Designing a nanobody against a Salmonella enterica putative transcriptional regulator

Target sequence (possibly one domain of the protein): MSEGFRNELEALAAPSREHRRLEAGVMKALLVQLCDGHYLSVAVMEILLGRKAQSIRQNYLKPMVDSKQLKLAFPNKPNSPKQGYTLS

Starting nanobody, numbered sequentially along the chain: QVKLQESGGGLVQPGGSLRLSCASSVPISNAIFIGWYRQAPGKQRELVAGIQSGGITDYADSVKGRFTISRDDAKNTVFLQMNSLTTEDTAVYYCNALVRLRGVVKFYWGQGTQVTVSS

Computed backbone of the complex, before any changes:
Amino acid sequence: MSEGFRNELEALAAPSREHRRLEAGVMKALLVQLCDGHYLSVAVMEILLGRKAQSIRQNYLKPMVDSKQLKLAFPNKPNSPKQGYTLS
Amino acid sequence: QVKLQESGGGLVQPGGSLRLSCASSVPISNAIFIGWYRQAPGKQRELVAGIQSGGITDYADSVKGRFTISRDDAKNTVFLQMNSLTTEDTAVYYCNALVRLRGVVKFYWGQGTQVTVSS
């Protein structure tokens, strides 16, 4: 991940880190933008969004994969600790 | 493309007030989040105030009680009222928005406006 790309993701995710209550539509839009063109792990998302990885996974990532808004790096190993998420 | 243009910056004495404006080239009713960030020399850009489409606002602790974000959809403009300014508020202030346009939601930045708080 390049320095400029990292800085862009950090600025984009700041609303999640600074707002204790973020509307689900805003969070989904942030996740779509964060995952556009790249695979991101939930560990990286936890840092960027300032939210617990389990909460991100349960409230957003799982429903968004189920609805085909996101896709998995390892679709045959859905619980892989190396799992990543991207926008198609 | 969405264009955001900030205005209202300038030189002000400590304790003074400024009102920043951010004009949008598209209806701000299409924005699901609008924020004001600031960047002081040698520091990273920080979010100081945000407003979500549902009307929920939030502020950085350093500005809470002194700054107020608001929006006027009819004027296509977002405002930041800054009161009780200190030298610590000196920075370039940027407007930022997550805008839905033709089904796509993207992040857009303004060019920034300088705020200088000095005696």

All structures and binding outcomes here are computed, not measured.

1. Problem: Binder L98, in CDR3, lightly brushes target V26, L30 and Q33. What does L98→V do? Solution: The mutant is predicted to bind more weakly than its parent, the starting design, which stays. It cannot be placed reliably on the target. Valine is shorter and branches nearer the backbone, so it may fit the loop less well.

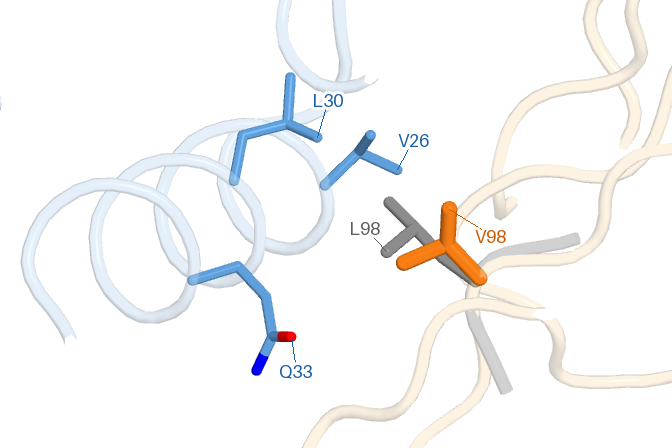
L98→V laid onto the parent's pose, with the old side chain gray, the new one orange and target V26, L30 and Q33 blue. Here and below, any dashes link polar atoms that lie close in one sampled model; the description keeps to bonds found in a majority of the models.

2. Problem: Binder S53, in CDR2, hydrogen-bonds to target E23. How does S53→G fare? Solution: It is predicted to improve binding greatly, and the mutant becomes the parent. G53 bonds to E23 through its backbone. Glycine's flexibility may let CDR2 settle more comfortably against this target loop.

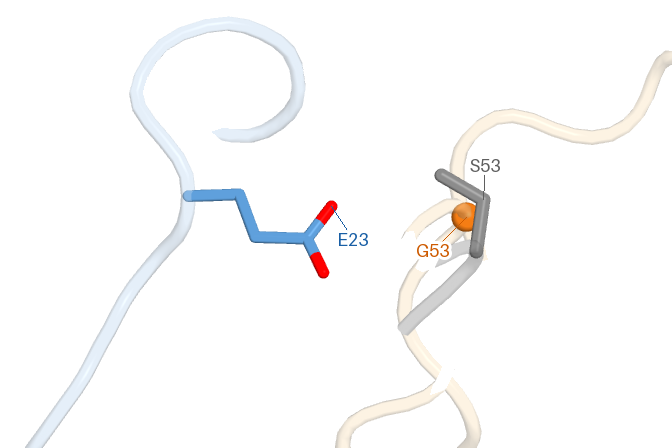
S53→G beside target E23.

3. Problem: The backbone of neighboring G54 also hydrogen-bonds to target E23. What follows from G54→H? Solution: The mutant is expected to be a much weaker binder and is dropped. No dependable pose emerges. A side chain here may crowd the contact or disfavor a turn that glycine makes easily.

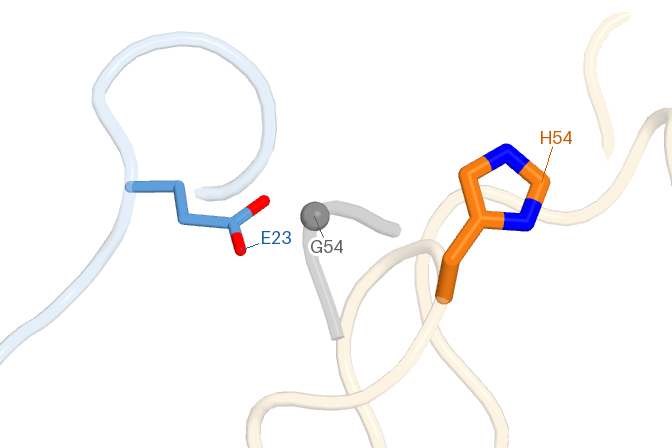
G54→H laid onto the parent's pose, with target E23.

4. Problem: Binder D58, in CDR2, rests against target H19. What is the effect of D58→F? Solution: The mutant underperforms badly in silico, so the parent keeps D58. Its placement is uncertain, leaving no trustworthy contacts to explain why swapping a charge for a ring fares poorly in this parent.

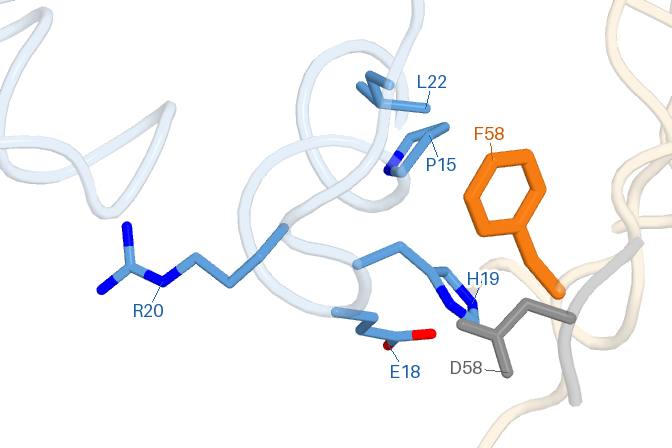
D58→F near target P15, E18, H19, R20 and L22.

5. Problem: Binder F33, in CDR1, lies against target P15 and H19. How does F33→I compare? Solution: The edit is predicted to impair binding and is not kept. I33 touches H19 and V26 but leaves P15, and the pose shifts. Binder Y37 trades its hold on target A11 for E18, binder L47 reaches H19, and binder I32 leaves A29. A flat ring may help seat the nanobody.

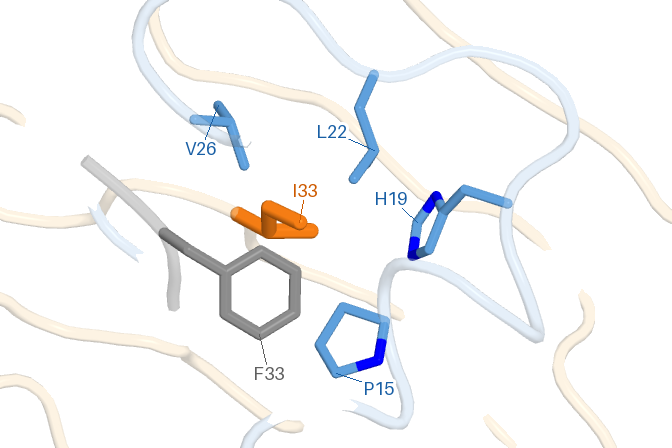
F33→I among target P15, H19, L22 and V26.

6. Problem: Binder K106, in CDR3, only grazes target Q33. What does K106→R bring? Solution: The edit is predicted to be harmless but no help, and K106 stays. Arginine keeps the positive charge and likewise skims Q33, suggesting that this side chain contributes little to the interface.

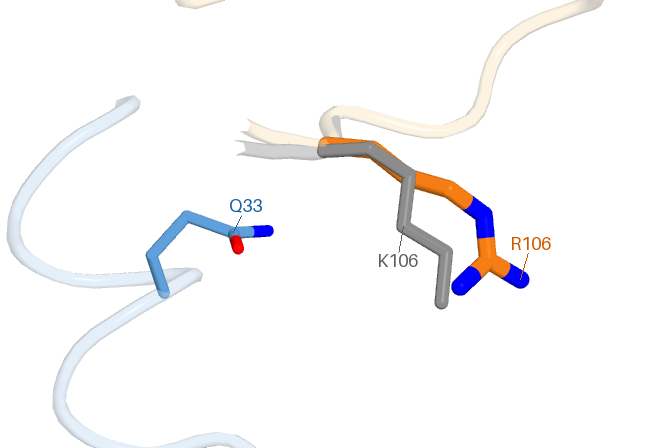
K106→R beside target Q33.

7. Problem: Binder F33 still packs against target P15 and H19. What happens with F33→M? Solution: This mutant is predicted to bind far more weakly and is discarded. M33 retains those contacts and adds V26, while binder Y37, L47 and G55 gain contacts with target E18, H19 and E23, respectively. However, Y37 loses A11 and A14. As with isoleucine, removing the ring seems to unsettle the framework's grip.

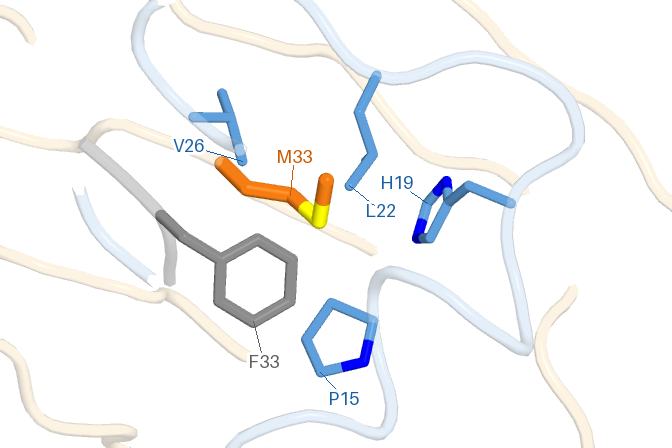
F33→M among target P15, H19, L22 and V26.

8. Problem: Binder F107, in CDR3, packs against target L12, and its backbone hydrogen-bonds to target Q33. How does F107→V perform? Solution: It is predicted to be very harmful, and the parent stands. The mutant has no well-defined pose. Valine is hydrophobic too, but probably too short to cover L12 as the ring does.

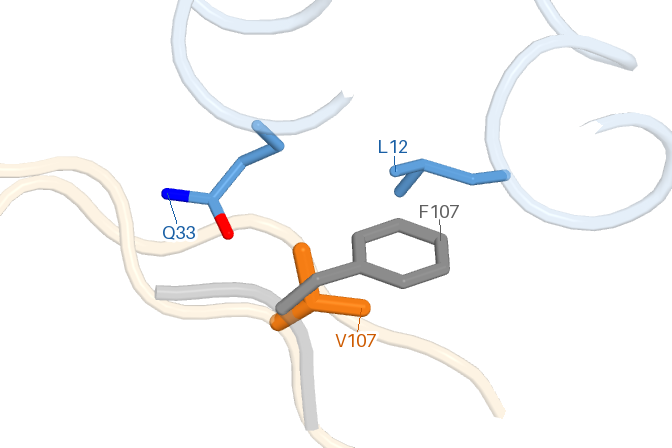
F107→V near target L12 and Q33.

9. Problem: In the current parent, binder L98 leans on target A29. What comes of L98→I? Solution: A much weaker binder is expected, again without a reliable placement, so L98 remains. Isoleucine matches leucine in size but branches like valine, which suggests that shape matters beyond hydrophobicity.

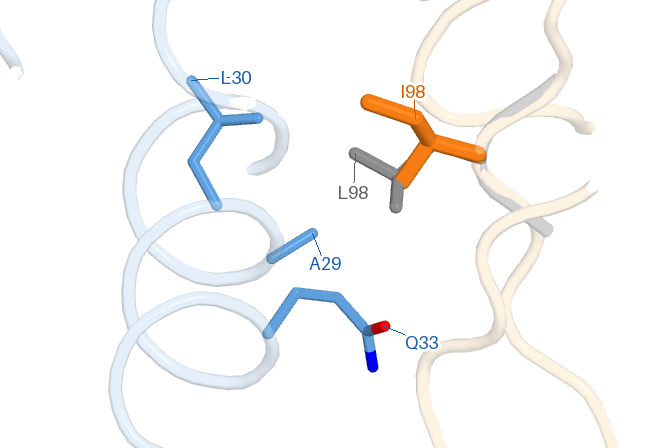
L98→I laid onto the parent's pose, with target A29, L30 and Q33.

10. Problem: Binder G54 meets target E23 through a backbone hydrogen bond. What does G54→N do? Solution: The edit is predicted to impair binding severely and is set aside. The pose is again uncertain. Asparagine often substitutes for glycine in turns, so this spot may simply lack room for a side chain.

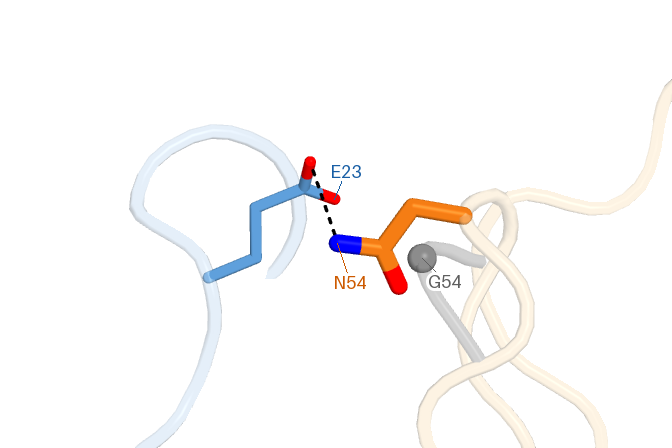
G54→N beside target E23.

11. Problem: The ring of binder F33 contacts target P15 and H19. What is the result of F33→Y? Solution: The mutant outperforms the parent in silico and replaces it. Y33 keeps the packing, reaches V26 and hydrogen-bonds to H19. Binder Q52 also gains a bond to H19, although binder G53 and I56 lose touch with E23. Tyrosine probably suits this patch by preserving the ring while offering histidine a polar partner.

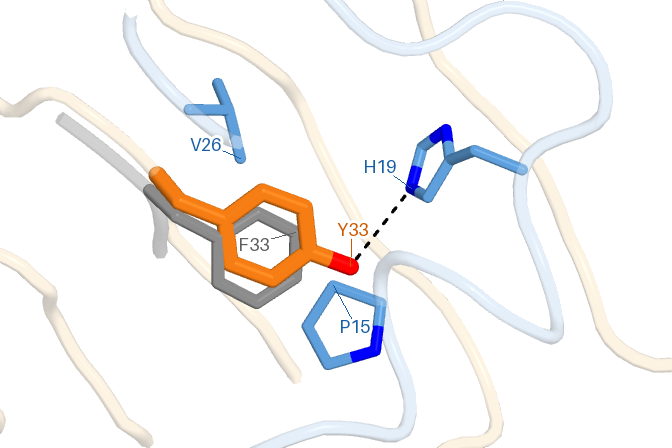
F33→Y among target P15, H19 and V26.

12. Problem: With Y33 in place, binder K106 still has only glancing contact with target Q33. How does K106→R fare now? Solution: Predicted binding is essentially unchanged, and the parent keeps lysine. R106 remains at the fringe of Q33, where either basic residue seems to serve.

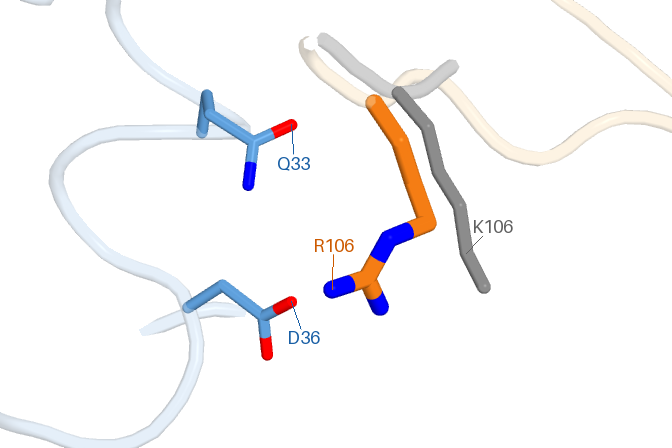
K106→R near target Q33 and D36.

13. Problem: Binder D58 packs against target H19 in the Y33 parent. What does D58→F do here? Solution: This time the mutant is predicted to bind more tightly, and it becomes the parent. F58 covers E18 as well as H19. Binder I32 leaves target A29, binder Q52 leaves V26, and binder F107 loses its backbone bond to Q33. Only F33→Y separates this parent from that of mutant 4, so Y33 may steady H19 enough for another ring to pack against it.

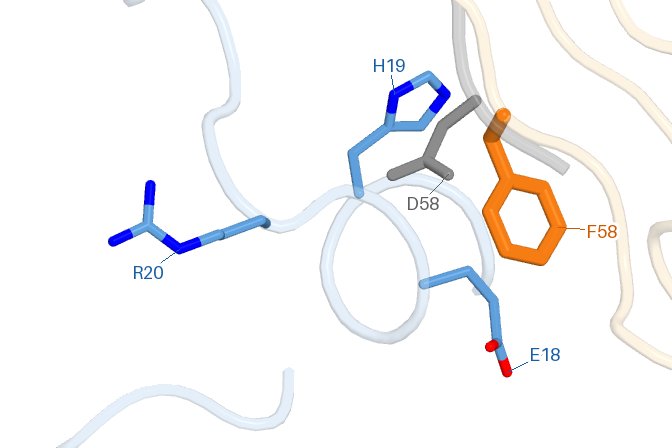
D58→F near target E18, H19 and R20.

14. Problem: Binder F58 now lies against target E18 and H19. What follows from F58→Y? Solution: The mutant performs about as well as the parent in silico, and F58 stays. Y58 keeps the packing and adds a hydrogen bond to E18. That bond may merely repay the cost of displacing water from the charged glutamate.

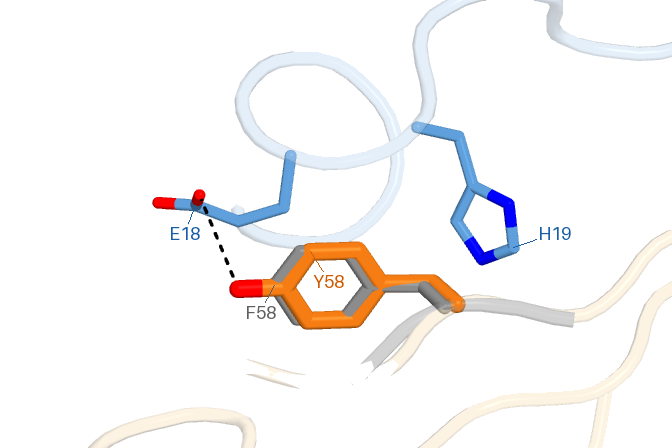
F58→Y beside target E18 and H19.

15. Problem: In this parent, binder F107 packs against target L12 and Q33. How does F107→H compare? Solution: It is predicted to be harmful and is not carried forward. H107 keeps those contacts and restores the backbone bond to Q33, but binder Y37 slips off target A14. Taken with the valine result, this suggests that L12 prefers a large, nonpolar partner.

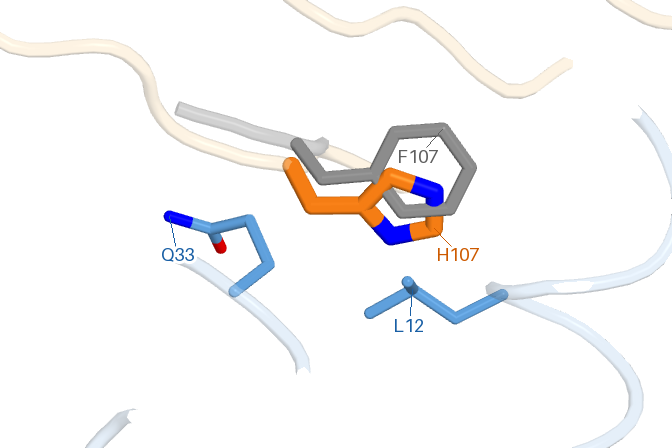
F107→H near target L12 and Q33.

16. Problem: Binder L98 now sits just within reach of target V26, A29 and L30. What is the effect of L98→Y? Solution: Weaker binding is predicted, so leucine is retained. Y98 packs against V26 and A29 and hydrogen-bonds to Q33. Binder I32 and Y33 reach target E23 and L22, respectively, and binder R100 forms a salt bridge with E23. Yet binder Y37 loses A11 and A14, so the added bulk may lever the framework away.

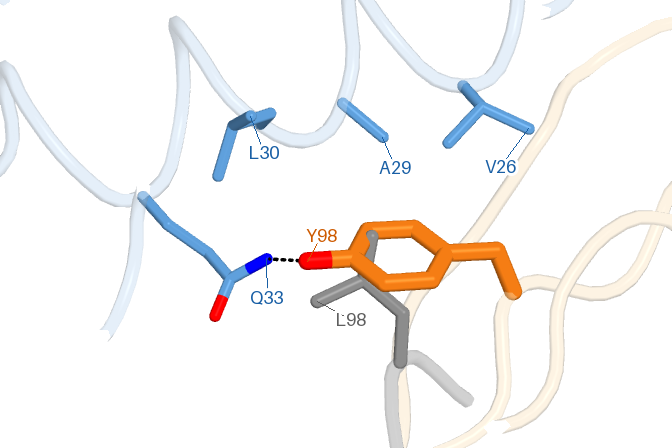
L98→Y among target V26, A29, L30 and Q33.

The best design is mutant 13, carrying F33→Y + S53→G + D58→F. It has a confidently modelled interface and is predicted to bind far more tightly than the start.

Final sequence: QVKLQESGGGLVQPGGSLRLSCASSVPISNAIYIGWYRQAPGKQRELVAGIQGGGITFYADSVKGRFTISRDDAKNTVFLQMNSLTTEDTAVYYCNALVRLRGVVKFYWGQGTQVTVSS

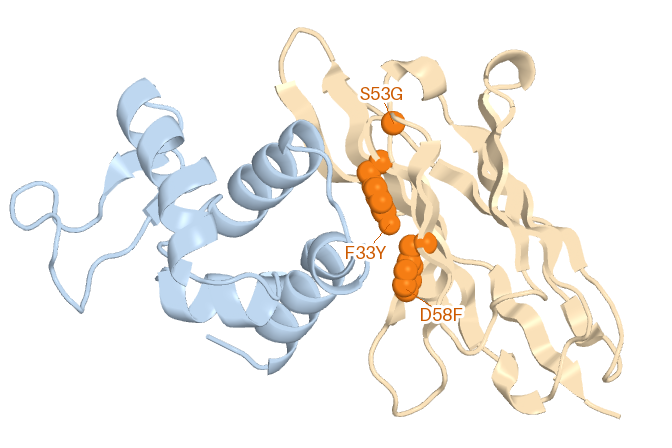
The whole final complex, with the target pale blue, the binder pale orange and side chains that differ from the start as orange spheres.

For this target, the predictions favor aromatic rings around its H19: tyrosine at binder position 33 and, with that in place, phenylalanine or tyrosine at 58. They favor glycine at binder positions 53 and 54, beside target E23. Binder Q52, never varied, hydrogen-bonds to target H19 and the backbone of R21 and E23.

The target's helices call mainly for hydrophobic partners. Binder F107 covers target L12, and binder position 98 does best with leucine despite its light contact. Among the unedited binder residues, I32 meets target V26, V105 meets A29 and Q33, and framework Y37, L47 and W109 cover the stretch from A11 to E18. Binder position 106 accepts lysine or arginine.

The predictions argue against nonaromatic residues at binder position 33, side chains at 54, early branching or extra bulk at 98, and smaller or more polar residues at 107. They also caution against gaining contacts at the expense of binder Y37's hold on target A11 or A14, since every mutant seen to lose either is predicted to bind more weakly.